# A minibinder for the catalytic domain of rice PARP1

On the catalytic domain of poly [ADP-ribose] polymerase 1 from Oryza sativa subsp. japonica, the binder covers an exposed strand and a neighbouring hydrophobic patch, bordered by charged side chains.

Target sequence: ESLDDKYKKLRCAITPLPHDCEDYKLVEKYLLNTHAPTHKEWSLELEEVFSLDRDGEFSKYSRYKNNLHNKMLLWHGSRLTNYVGILSQGLRIAPPEAPVTGYMFGKGLYFADLVSKSAQYCYVDRKNPVGLMLLSEVALGDMYELKKATSMDKPPRGKHSTKGLGKTVPLESEFAKWRDDVVVPCGKPVPASIKTSELMYNEYIVYNTSQVKMQYLLKVRFHHKR

Starting sequence of the 87-residue minibinder: MSEEVKKEIKELAEEFLKNPEKEEEIIEKLLDVLLKNKVKLKELKKAFREVIKKHGGEKAKELLELMRHVIVAYIAKGGPTDPVTLD

The two are predicted to dock like this:
């Protein structure tokens, strides 16, 4: 195996979007519209959007894309230092030997539909106010909906994902579509119809990394209000 | 990018191999050079790949990982936004 062949296996293409293209405008709308009312310590500014193409990811995702319904574009936030691994190896589920403590719905990949919920996980501060955020296409299928913490390794038979039901949700009448059949839940936050839940905001969990295609990396500036 | 800036980038990458415990310091020096000279992401990658090609095995893997850390940090610090791949 040549050295060049070895390095090609880890390829991730990162390409900036023009700020005047429709995809950029949609991502910006999604970021600006979905700030939860309880996250008042900062406001977010979109500085750049990069499209992502990690080698092999589309091939693994294509089975779910073509055969599973209910696809959404969803937020993920992480510390800046974690993105080297994320961009080279993809999002990863915690290994079996890792503690399960802190995973509300078990070990899986966790996503949000309100940007500010995911932005908390960037752990930026006033000295380093720029974080990176990820938008992923997620094939959710039939969701196992829950109002309280329930740890699991996989959803029940007939389900393909878990959704923790939040009391504040993006307004469905303002949802958009991306690439024909991917829902972008870019609605302003409103009270959900459910009144009881342990969760303030929706959480979406998948338990197979092939259900996810990373689509955009965002450079996000946090403007701390005090 | 001038040949002098390219040489400096390559020298910092070589210094990492000799002193991997100084990774954070070397990344800071690399970022200073890159920001001052408005180095494009593709130029940064080219300089690193030239060093990577001179080395094999574990050293090449370490340089590739350093390159990825520098690219991600440079994007966050306000470097140029040209296309790049992480290979």
């Amino acid at each position: 195996e040549s050295l060049d062949d070895k390095y090609k296996k880890l390829r991730c293409a990162i390409t900036p979007l023009p700020h005047d293209c429709e995809d950029y405008k949609l991502v910006e709308k999604y970021l600006l519209n979905t700030h939860a009312p309880t996250h008042k310590e900062w406001s977010l500014e979109l500085e750049e959007v990069f499209s992502l193409d990690r080698d092999g990811e589309f091939s693994k995702y294509s089975r779910y894309k073509n055969n599973l319904h209910n696809k959404m574009l969803l937020w993920h936030g992480s510390r800046l230092t974690n993105y080297v691994g994320i961009l080279s190896q993809g999002l990863r589920i915690a290994p079996p030997e890792a503690p399960v403590t802190g995973y509300m719905f078990g070990k899986g990949l966790y996503f949000a539909d309100l940007v500010s919920k995911s932005a908390q996980y960037c752990y930026v501060d006033r000295k380093n106010p720029v974080g990176l955020m990820l938008l992923s296409e997620v094939a959710l299928g039939d969701m196992y909906e829950l109002k309280k913490a329930t740890s699991m390794d996989k959803p029940p038979r007939g389900k393909h994902s878990t959704k923790g039901l939040g009391k504040t949700v993006p307004l469905e009448s303002e949802f958009a579509k991306w690439r024909d059949d991917v829902v972008v839940p870019c609605g302003k936050p409103v009270p959900a119809s459910i009144k009881t839940s342990e969760l303030m905001y929706n959480e979406y969990i998948v338990y197979n990394t092939s259900q996810v295609k990373m689509q955009y990396l965002l450079k996000v500036r946090f403007h701390h209000k005090r | 990018m001038s040949e002098e800036v390219k040489k400096e980038i390559k020298e910092l990458a070589e210094e990492f191999l000799k002193n991997p415990e100084k990774e954070e310091e070397i990344i800071e020096k690399l970022l200073d050079v890159l920001l001052k000279n408005k180095v494009k992401l593709k130029e940064l990658k080219k300089a690193f790949r030239e060093v990577i090609k001179k080395h094999g095995g574990e050293k090449a893997k370490e340089l590739l990982e350093l390159m990825r850390h520098v690219i991600v940090a440079y994007i966050a610090k306000g470097g140029p936004t040209d296309p790049v791949t992480l290979d």

The binder's fourth helix lies against target Leu80 and Val84. A loop then leads to a short strand, where binder Val84 and Leu86 form backbone hydrogen bonds with target Ile14 and Cys12, respectively.

All structures and binding outcomes here are computer predictions, not measurements. Each candidate introduces mutations into the parent sequence, meaning the best binder design so far.

## The fourth helix and the adjoining loop

The first mutation, p.Ala76Trp, replaces a small helix residue resting on target Leu80. Versus the parent sequence, this candidate is predicted to bind worse and is set aside. The tryptophan keeps that contact, reaches target Asn128 and Val130, and hydrogen-bonds to the latter's backbone, but binder Val72, Ile75 and Pro83 lose interactions. The large ring may disturb how the helix sits.

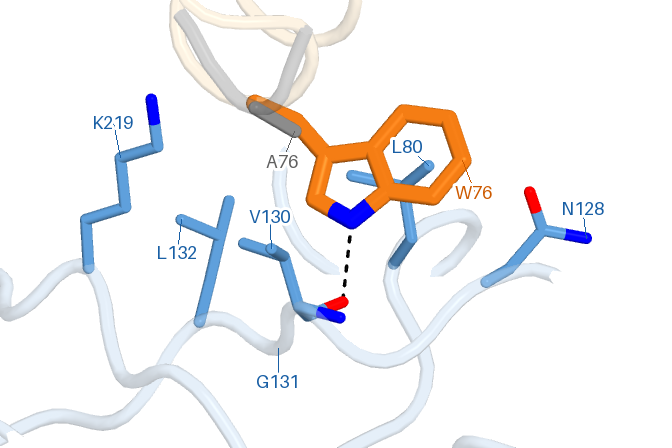
Mutation p.Ala76Trp, with the old side chain in gray, the new one in orange, and target residues including Leu80, Asn128 and Val130 in blue. These views use one predicted model apiece and draw its polar contacts as dashes; the discussion ignores those that don't recur across predictions.

The next candidate combines p.Arg68Met, p.Ala76Trp, p.Thr81Trp and p.Pro83Ile. Binder Arg68 and Ala76 touch target Val84 and Leu80, respectively, while loop residues Thr81 and Pro83 together cover target Thr15, Pro16, Glu48 and Phe50. The predicted verdict is a greatly impaired binder. No reliable pose emerges, and the loss cannot be assigned to one mutation.

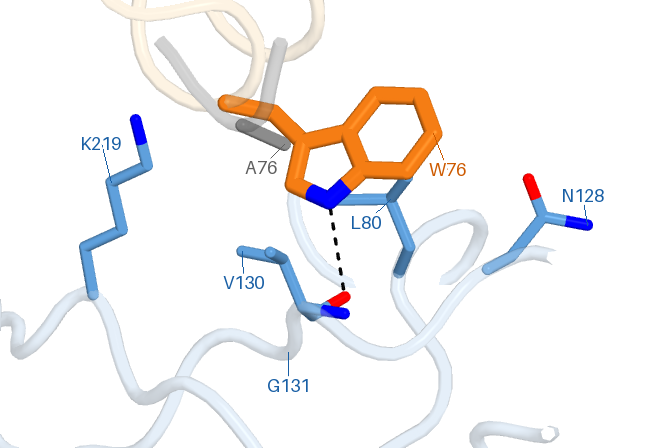
Mutation p.Ala76Trp beside target Leu80, Asn128, Val130 and Lys219.

Mutation p.Thr81Lys changes only the loop threonine that lies against target Pro16, Glu48 and Phe50. Its binding is computed to be slightly stronger than that of the parent sequence, and it is carried forward. The lysine gives up the broader packing and forms a salt bridge with target Glu48, a charge pairing that may narrowly outweigh the lost contacts.

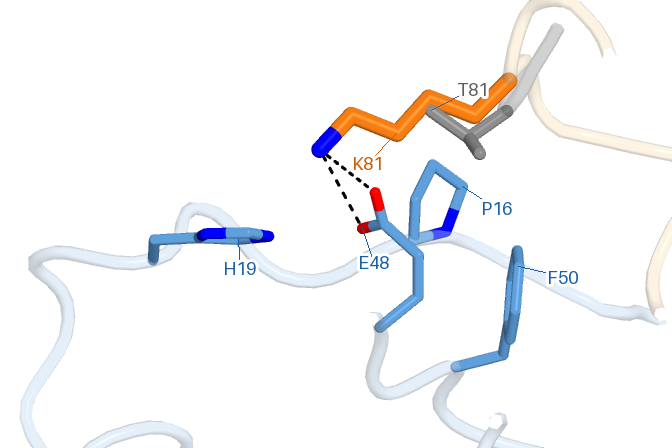
Mutation p.Thr81Lys with target Pro16, His19, Glu48 and Phe50.

Next come p.Ile52Phe, p.Ala76Glu, p.Thr85Leu and p.Leu86Ile. Binder Ile52 has no lasting target contact, Ala76 meets target Leu80 and Leu132, Thr85 meets target Arg11 and Ala13, and Leu86 pairs with target Cys12 while touching Ile14 and Leu87. If these mutations are introduced, binding is expected to weaken greatly. The binder's placement becomes uncertain. A carboxylate against leucines is a plausible cost, although it is not tested alone.

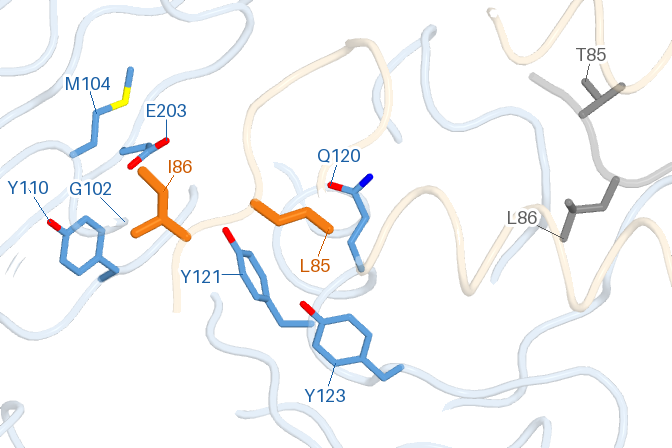
Mutations p.Leu86Ile and p.Thr85Leu, with the parent overlaid on the candidate's pose near target Met104, Tyr121 and Tyr123.

Mutation p.Gly78Asp adds a side chain to a loop position that only grazes target Lys219. When it is modelled, the complex is slightly stabilized, and this candidate becomes the parent sequence. The aspartate forms a salt bridge with target Lys219 but also approaches target Glu47, whose like charge may offset part of the gain.

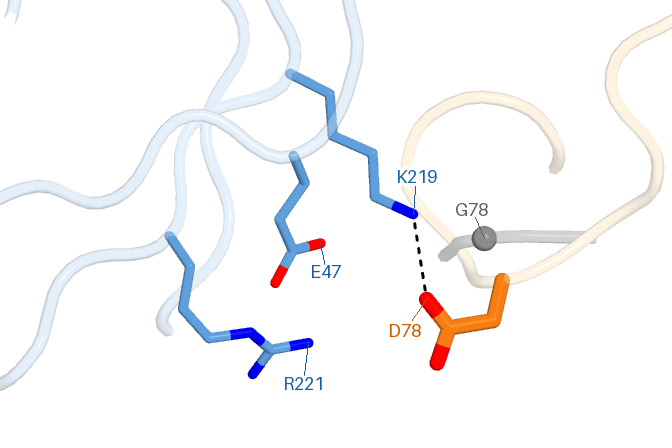
Mutation p.Gly78Asp with target Glu47, Lys219 and Arg221.

## The helical face and its edges

Mutation p.Lys46Glu reverses a charge in the third helix, at a position with no persistent target contact. Compared with the parent sequence, it is predicted to bind about equally well and is not kept. The glutamate also finds no partner, which probably explains the indifference.

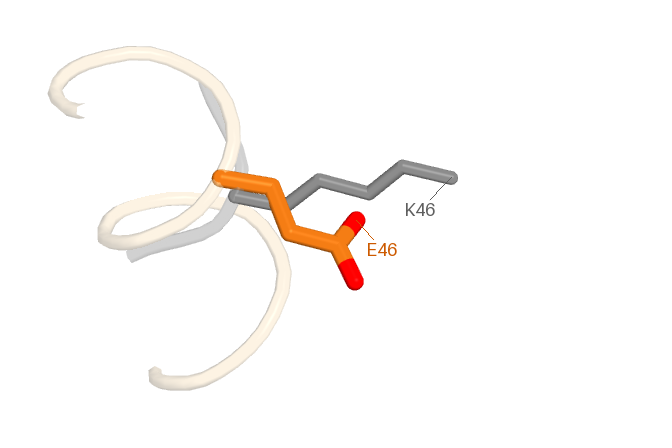
Mutation p.Lys46Glu, with no target residue close enough to draw.

In the fourth helix, p.Glu65Met replaces a glutamate that just brushes target Val84. The computed verdict is an essentially equivalent binder, so the glutamate stays. Methionine makes the same marginal contact, apparently burying too little surface to profit from its hydrophobicity.

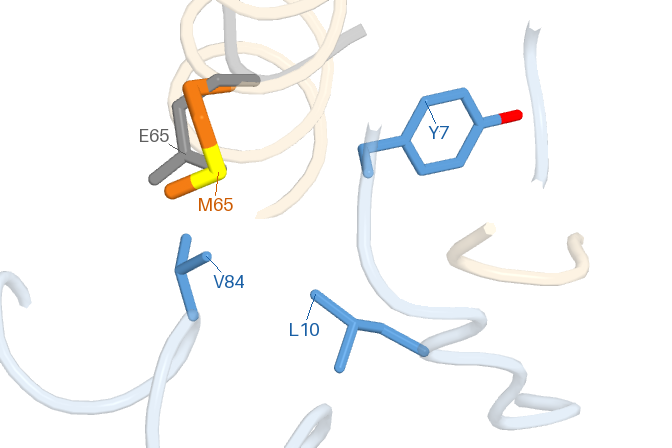
Mutation p.Glu65Met with target Tyr7, Leu10 and Val84.

Another candidate joins p.Lys61Met, p.Leu64Tyr, p.Val72Ser and p.Pro83Tyr. Binder Lys61 has no regular partner, but Leu64 rests on target Tyr7, Val72 on target Val84, and Pro83 on target Thr15 and Pro16. Predicted binding is far weaker than that of the parent sequence. With no dependable pose the cause is unresolved, though trading valine for a small polar serine could weaken hydrophobic packing.

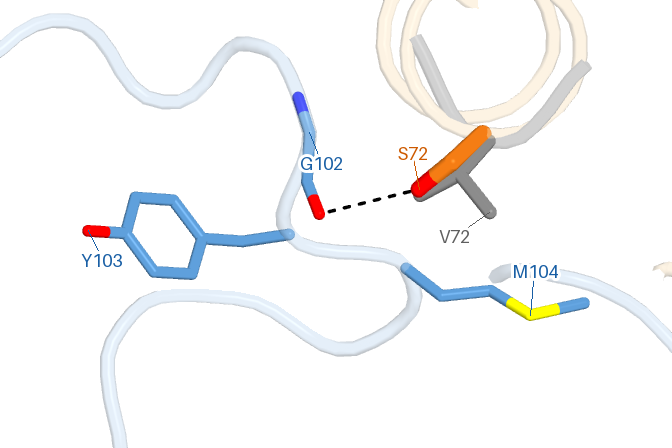
Mutation p.Val72Ser, with the parent overlaid on the candidate's pose near target Gly102, Tyr103 and Met104.

Mutations p.Glu58Tyr, p.Arg68Trp, p.Pro83Trp and p.Asp87Glu arrive together. Binder Glu58 makes no sustained contact, whereas Arg68 touches target Leu10 and Val84, Pro83 target Thr15 and Pro16, and Asp87 target Arg11. If all are introduced, binding is predicted to weaken. The binder shifts, with Trp68 hydrogen-bonding to the backbone of target Lys9 and contacting target Cys12, Val84, Leu87 and Ser88. Binder Trp83 keeps only target Pro16, while binder Glu87 disengages and Asp78 loses its salt bridge. Accommodating the larger rings may cost more than their contacts return.

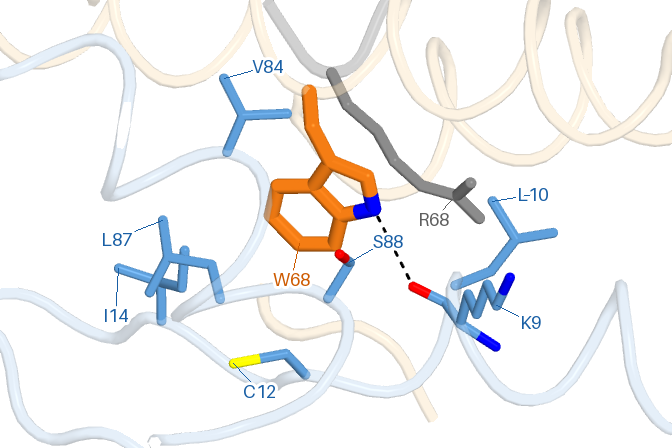
Mutation p.Arg68Trp among target Lys9, Cys12, Val84, Leu87 and Ser88.

## The loop, the strand and the helix beside them

Mutation p.Asp82Lys reverses the charge of a loop residue in glancing contact with target Pro16. When it is modelled, the complex is strongly destabilized. The lysine only skims target Ile14 and Pro16. Elsewhere, binder Asp78 loses its salt bridge and binder Lys61 approaches the like charge of target Lys6. The local contacts do not explain so large a loss, which suggests an indirect effect, perhaps on loop shape.

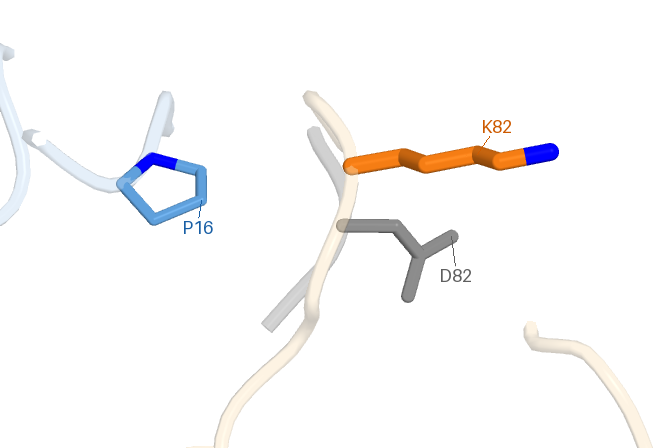
Mutation p.Asp82Lys beside target Pro16.

The following candidate carries p.Leu64Met, p.His69Leu, p.Val72Leu and p.Thr85Ser. Binder Leu64 contacts target Tyr7, His69 and Val72 share target Val84, and Thr85 lies on target Ala13. Against the parent sequence, it is expected to bind about as well and is not adopted. Binder Met64 keeps its partner, Leu69 adds target Thr81, Leu72 adds target Tyr83, Leu87 and Leu132, and Ser85 hydrogen-bonds to target Arg11. Binder Ala76 leaves target Leu80, however, and gains and losses may cancel.

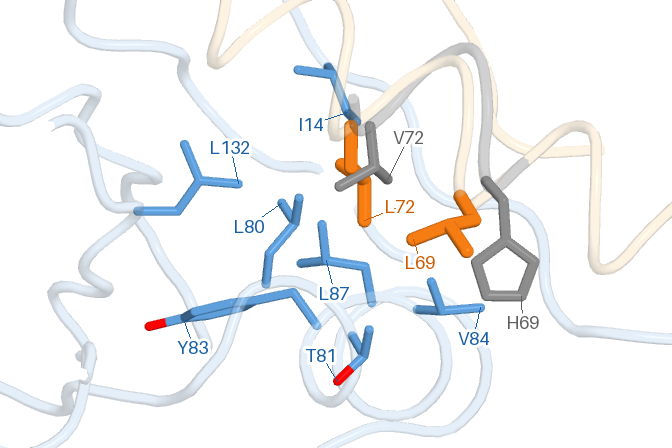
Mutations p.Val72Leu and p.His69Leu with target Thr81, Tyr83, Val84, Leu87 and Leu132.

Mutation p.Glu65Arg returns to the glutamate at the fringe of target Val84. The predicted verdict is a severely impaired binder, and no trustworthy pose is found. Because methionine is tolerated here, losing the negative charge is unlikely to be the whole cause. Arginine's positive charge or its length may be responsible.

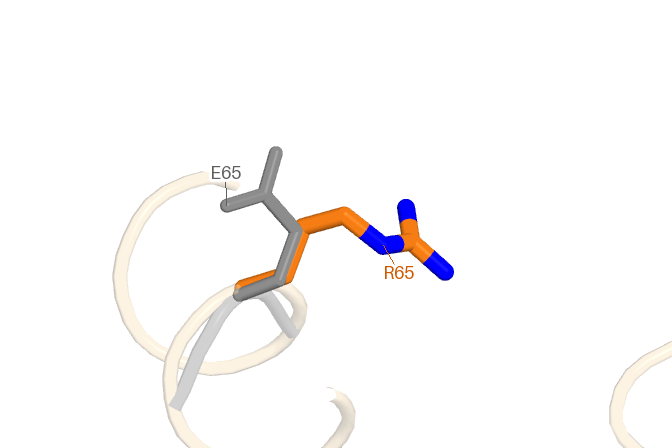
Mutation p.Glu65Arg, with the parent overlaid on the candidate's pose and no target residue near enough to draw.

Mutation p.Glu65Ile alters the same peripheral position, together with p.Lys81Trp, p.Pro83Ile and p.Thr85Trp. Binder Lys81 pairs with target Glu48, Pro83 covers target Thr15 and Pro16, and Thr85 touches target Ala13. This candidate's computed binding is far weaker than the parent's, and its position on the target is undetermined. Tryptophan cannot reproduce the lysine's salt bridge, but any of the mutations could contribute.

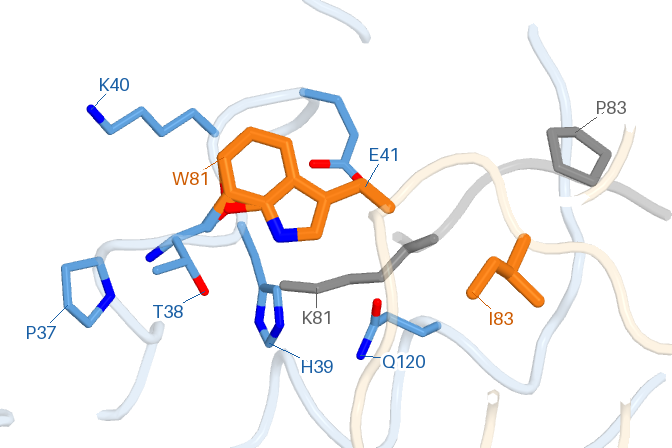
Mutations p.Lys81Trp and p.Pro83Ile, with the parent overlaid on the candidate's pose near target Pro37, His39 and Glu41.

## The supporting helices and the charged rim

Consider next p.Glu23Ala, p.Leu41Tyr, p.Arg49Tyr and p.Asp78Gly. The first three sites, in the second and third helices, have no stable target contacts in the parent, while binder Asp78 pairs with target Lys219 near target Glu47. If these mutations are introduced, binding is predicted to improve, and all four pass into the parent sequence.

The new helix residues still make no stable target contact, and the restored glycine only grazes target Lys219. Elsewhere, binder Ala76 gains target Leu132 and binder Lys77 hydrogen-bonds to target Asn128, although binder Arg68, Thr85 and Leu86 lose some packing. The end of the fourth helix may settle more favorably, but no single mutation can be credited, particularly as aspartate at binder position 78 was earlier a slight gain.

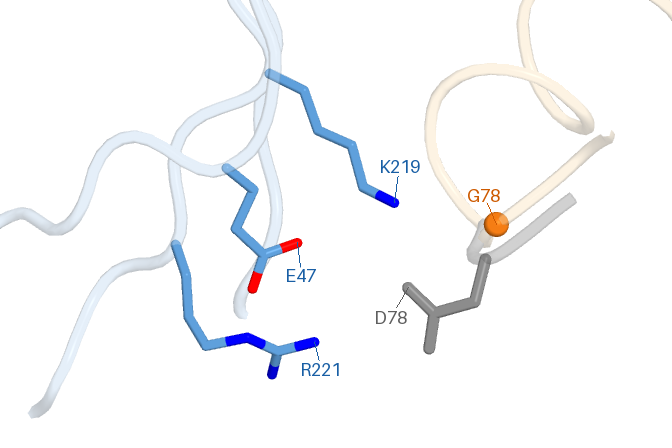
Mutation p.Asp78Gly with target Glu47, Lys219 and Arg221.

The reversion p.Lys81Thr removes the lysine paired with target Glu48. When it is modelled, the stability of the complex is essentially unaffected, and lysine is retained. Threonine only skims target Pro16 and Glu48, while binder Asp87 gains a salt bridge to target Arg11. That pair may compensate, or the lysine's contribution may simply be small.

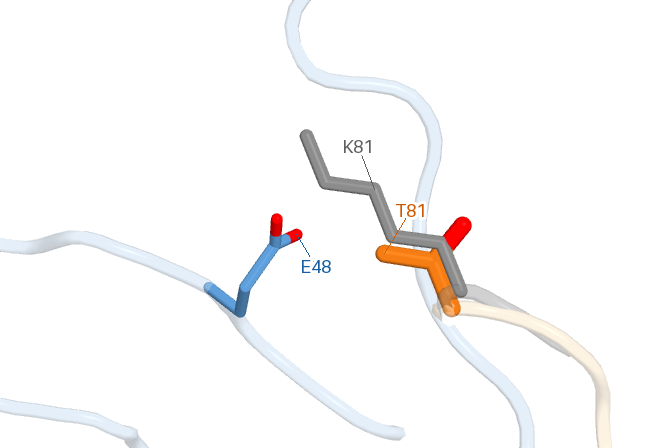
Mutation p.Lys81Thr beside target Glu48.

## The contacts around target Val84

Mutation p.Arg68Trp now appears alone, replacing the arginine that lies against target Val84. Versus the parent sequence, it is predicted to bind far worse. The tryptophan hydrogen-bonds to the backbone of target Leu10 and contacts target Arg11, Cys12 and Ile14. The binder shifts, losing its contacts with target Leu132, Asn128 and Thr15. Both candidates with this mutation move, suggesting that a rigid ring fits poorly where flexible arginine sits.

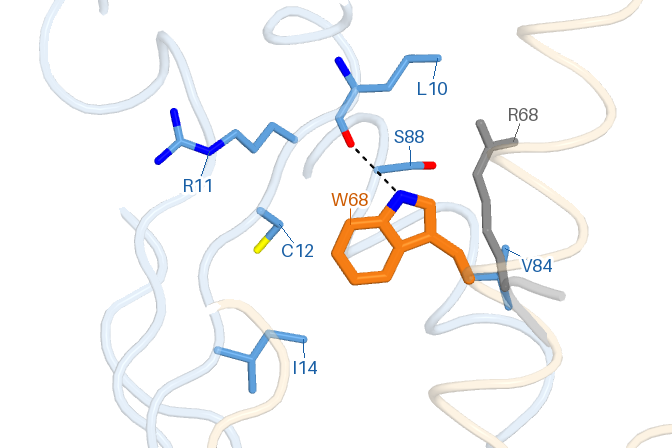
Mutation p.Arg68Trp with target Leu10, Arg11, Cys12, Ile14 and Val84.

Mutation p.His69Leu changes the adjacent histidine, which also rests on target Val84. The computed verdict is a greatly impaired binder. Leucine keeps that contact and adds target Thr81, while binder Ala76 loses target Leu132 and binder Thr85 loses target Arg11. These modest changes do not readily explain the drop. The same leucine was tolerated alongside other mutations in an earlier parent, so its effect probably depends on context.

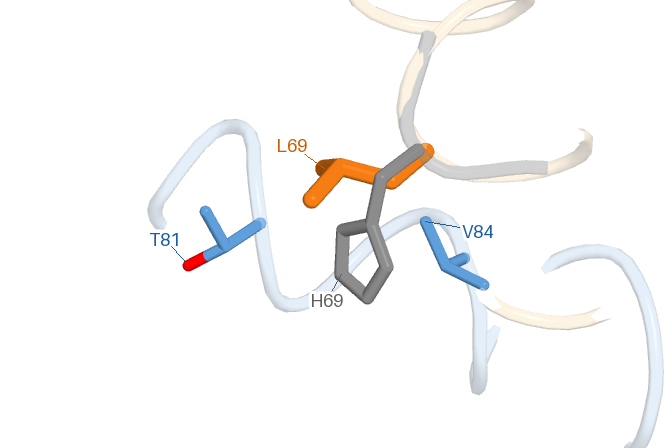
Mutation p.His69Leu with target Thr81 and Val84.

## The whole interface

The best design carries p.Glu23Ala, p.Leu41Tyr, p.Arg49Tyr and p.Thr81Lys, with position 78 back at its original glycine. It is predicted to bind far better than the starting design, and its interface is modelled with confidence.

Final sequence: MSEEVKKEIKELAEEFLKNPEKAEEIIEKLLDVLLKNKVKYKELKKAFYEVIKKHGGEKAKELLELMRHVIVAYIAKGGPKDPVTLD

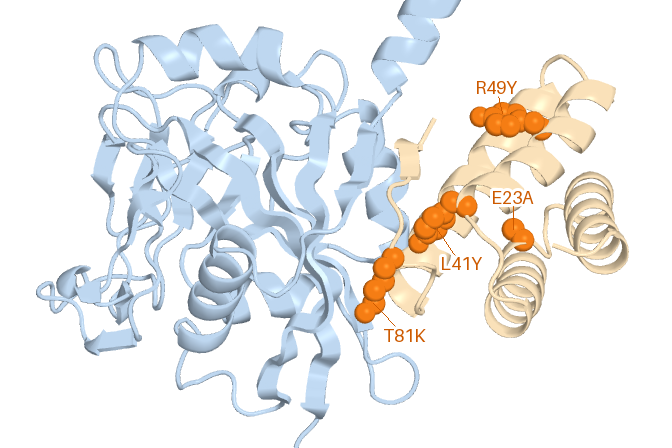
The final complex, with the target in pale blue, the binder in pale orange, and side chains that differ from the start as orange spheres.

The predictions favor a binder that pairs a strand with the target and lays a helix over its hydrophobic patch. Binder Val84 and Leu86 supply the backbone pairing with target Ile14 and Cys12, along with nonpolar packing. In the helix, binder Arg68, His69 and Val72 surround target Val84, hydrophobic Ile75 meets target Ile14 and Phe50, and small Ala76 fits against target Leu80 and Leu132.

At the rim, binder Lys77 offers a hydrogen bond to target Asn128, and Lys81 a modest, dispensable salt bridge to target Glu48. Binder Asp82 and Pro83 are best retained, although the proline is replaced only in combinations. The predictions disfavor tryptophan at binder positions 68 and 76, arginine at 65, lysine at 82, and leucine introduced alone at 69. On this surface, they favor side chains that preserve the fit of helix, loop and strand over those that merely add contacts.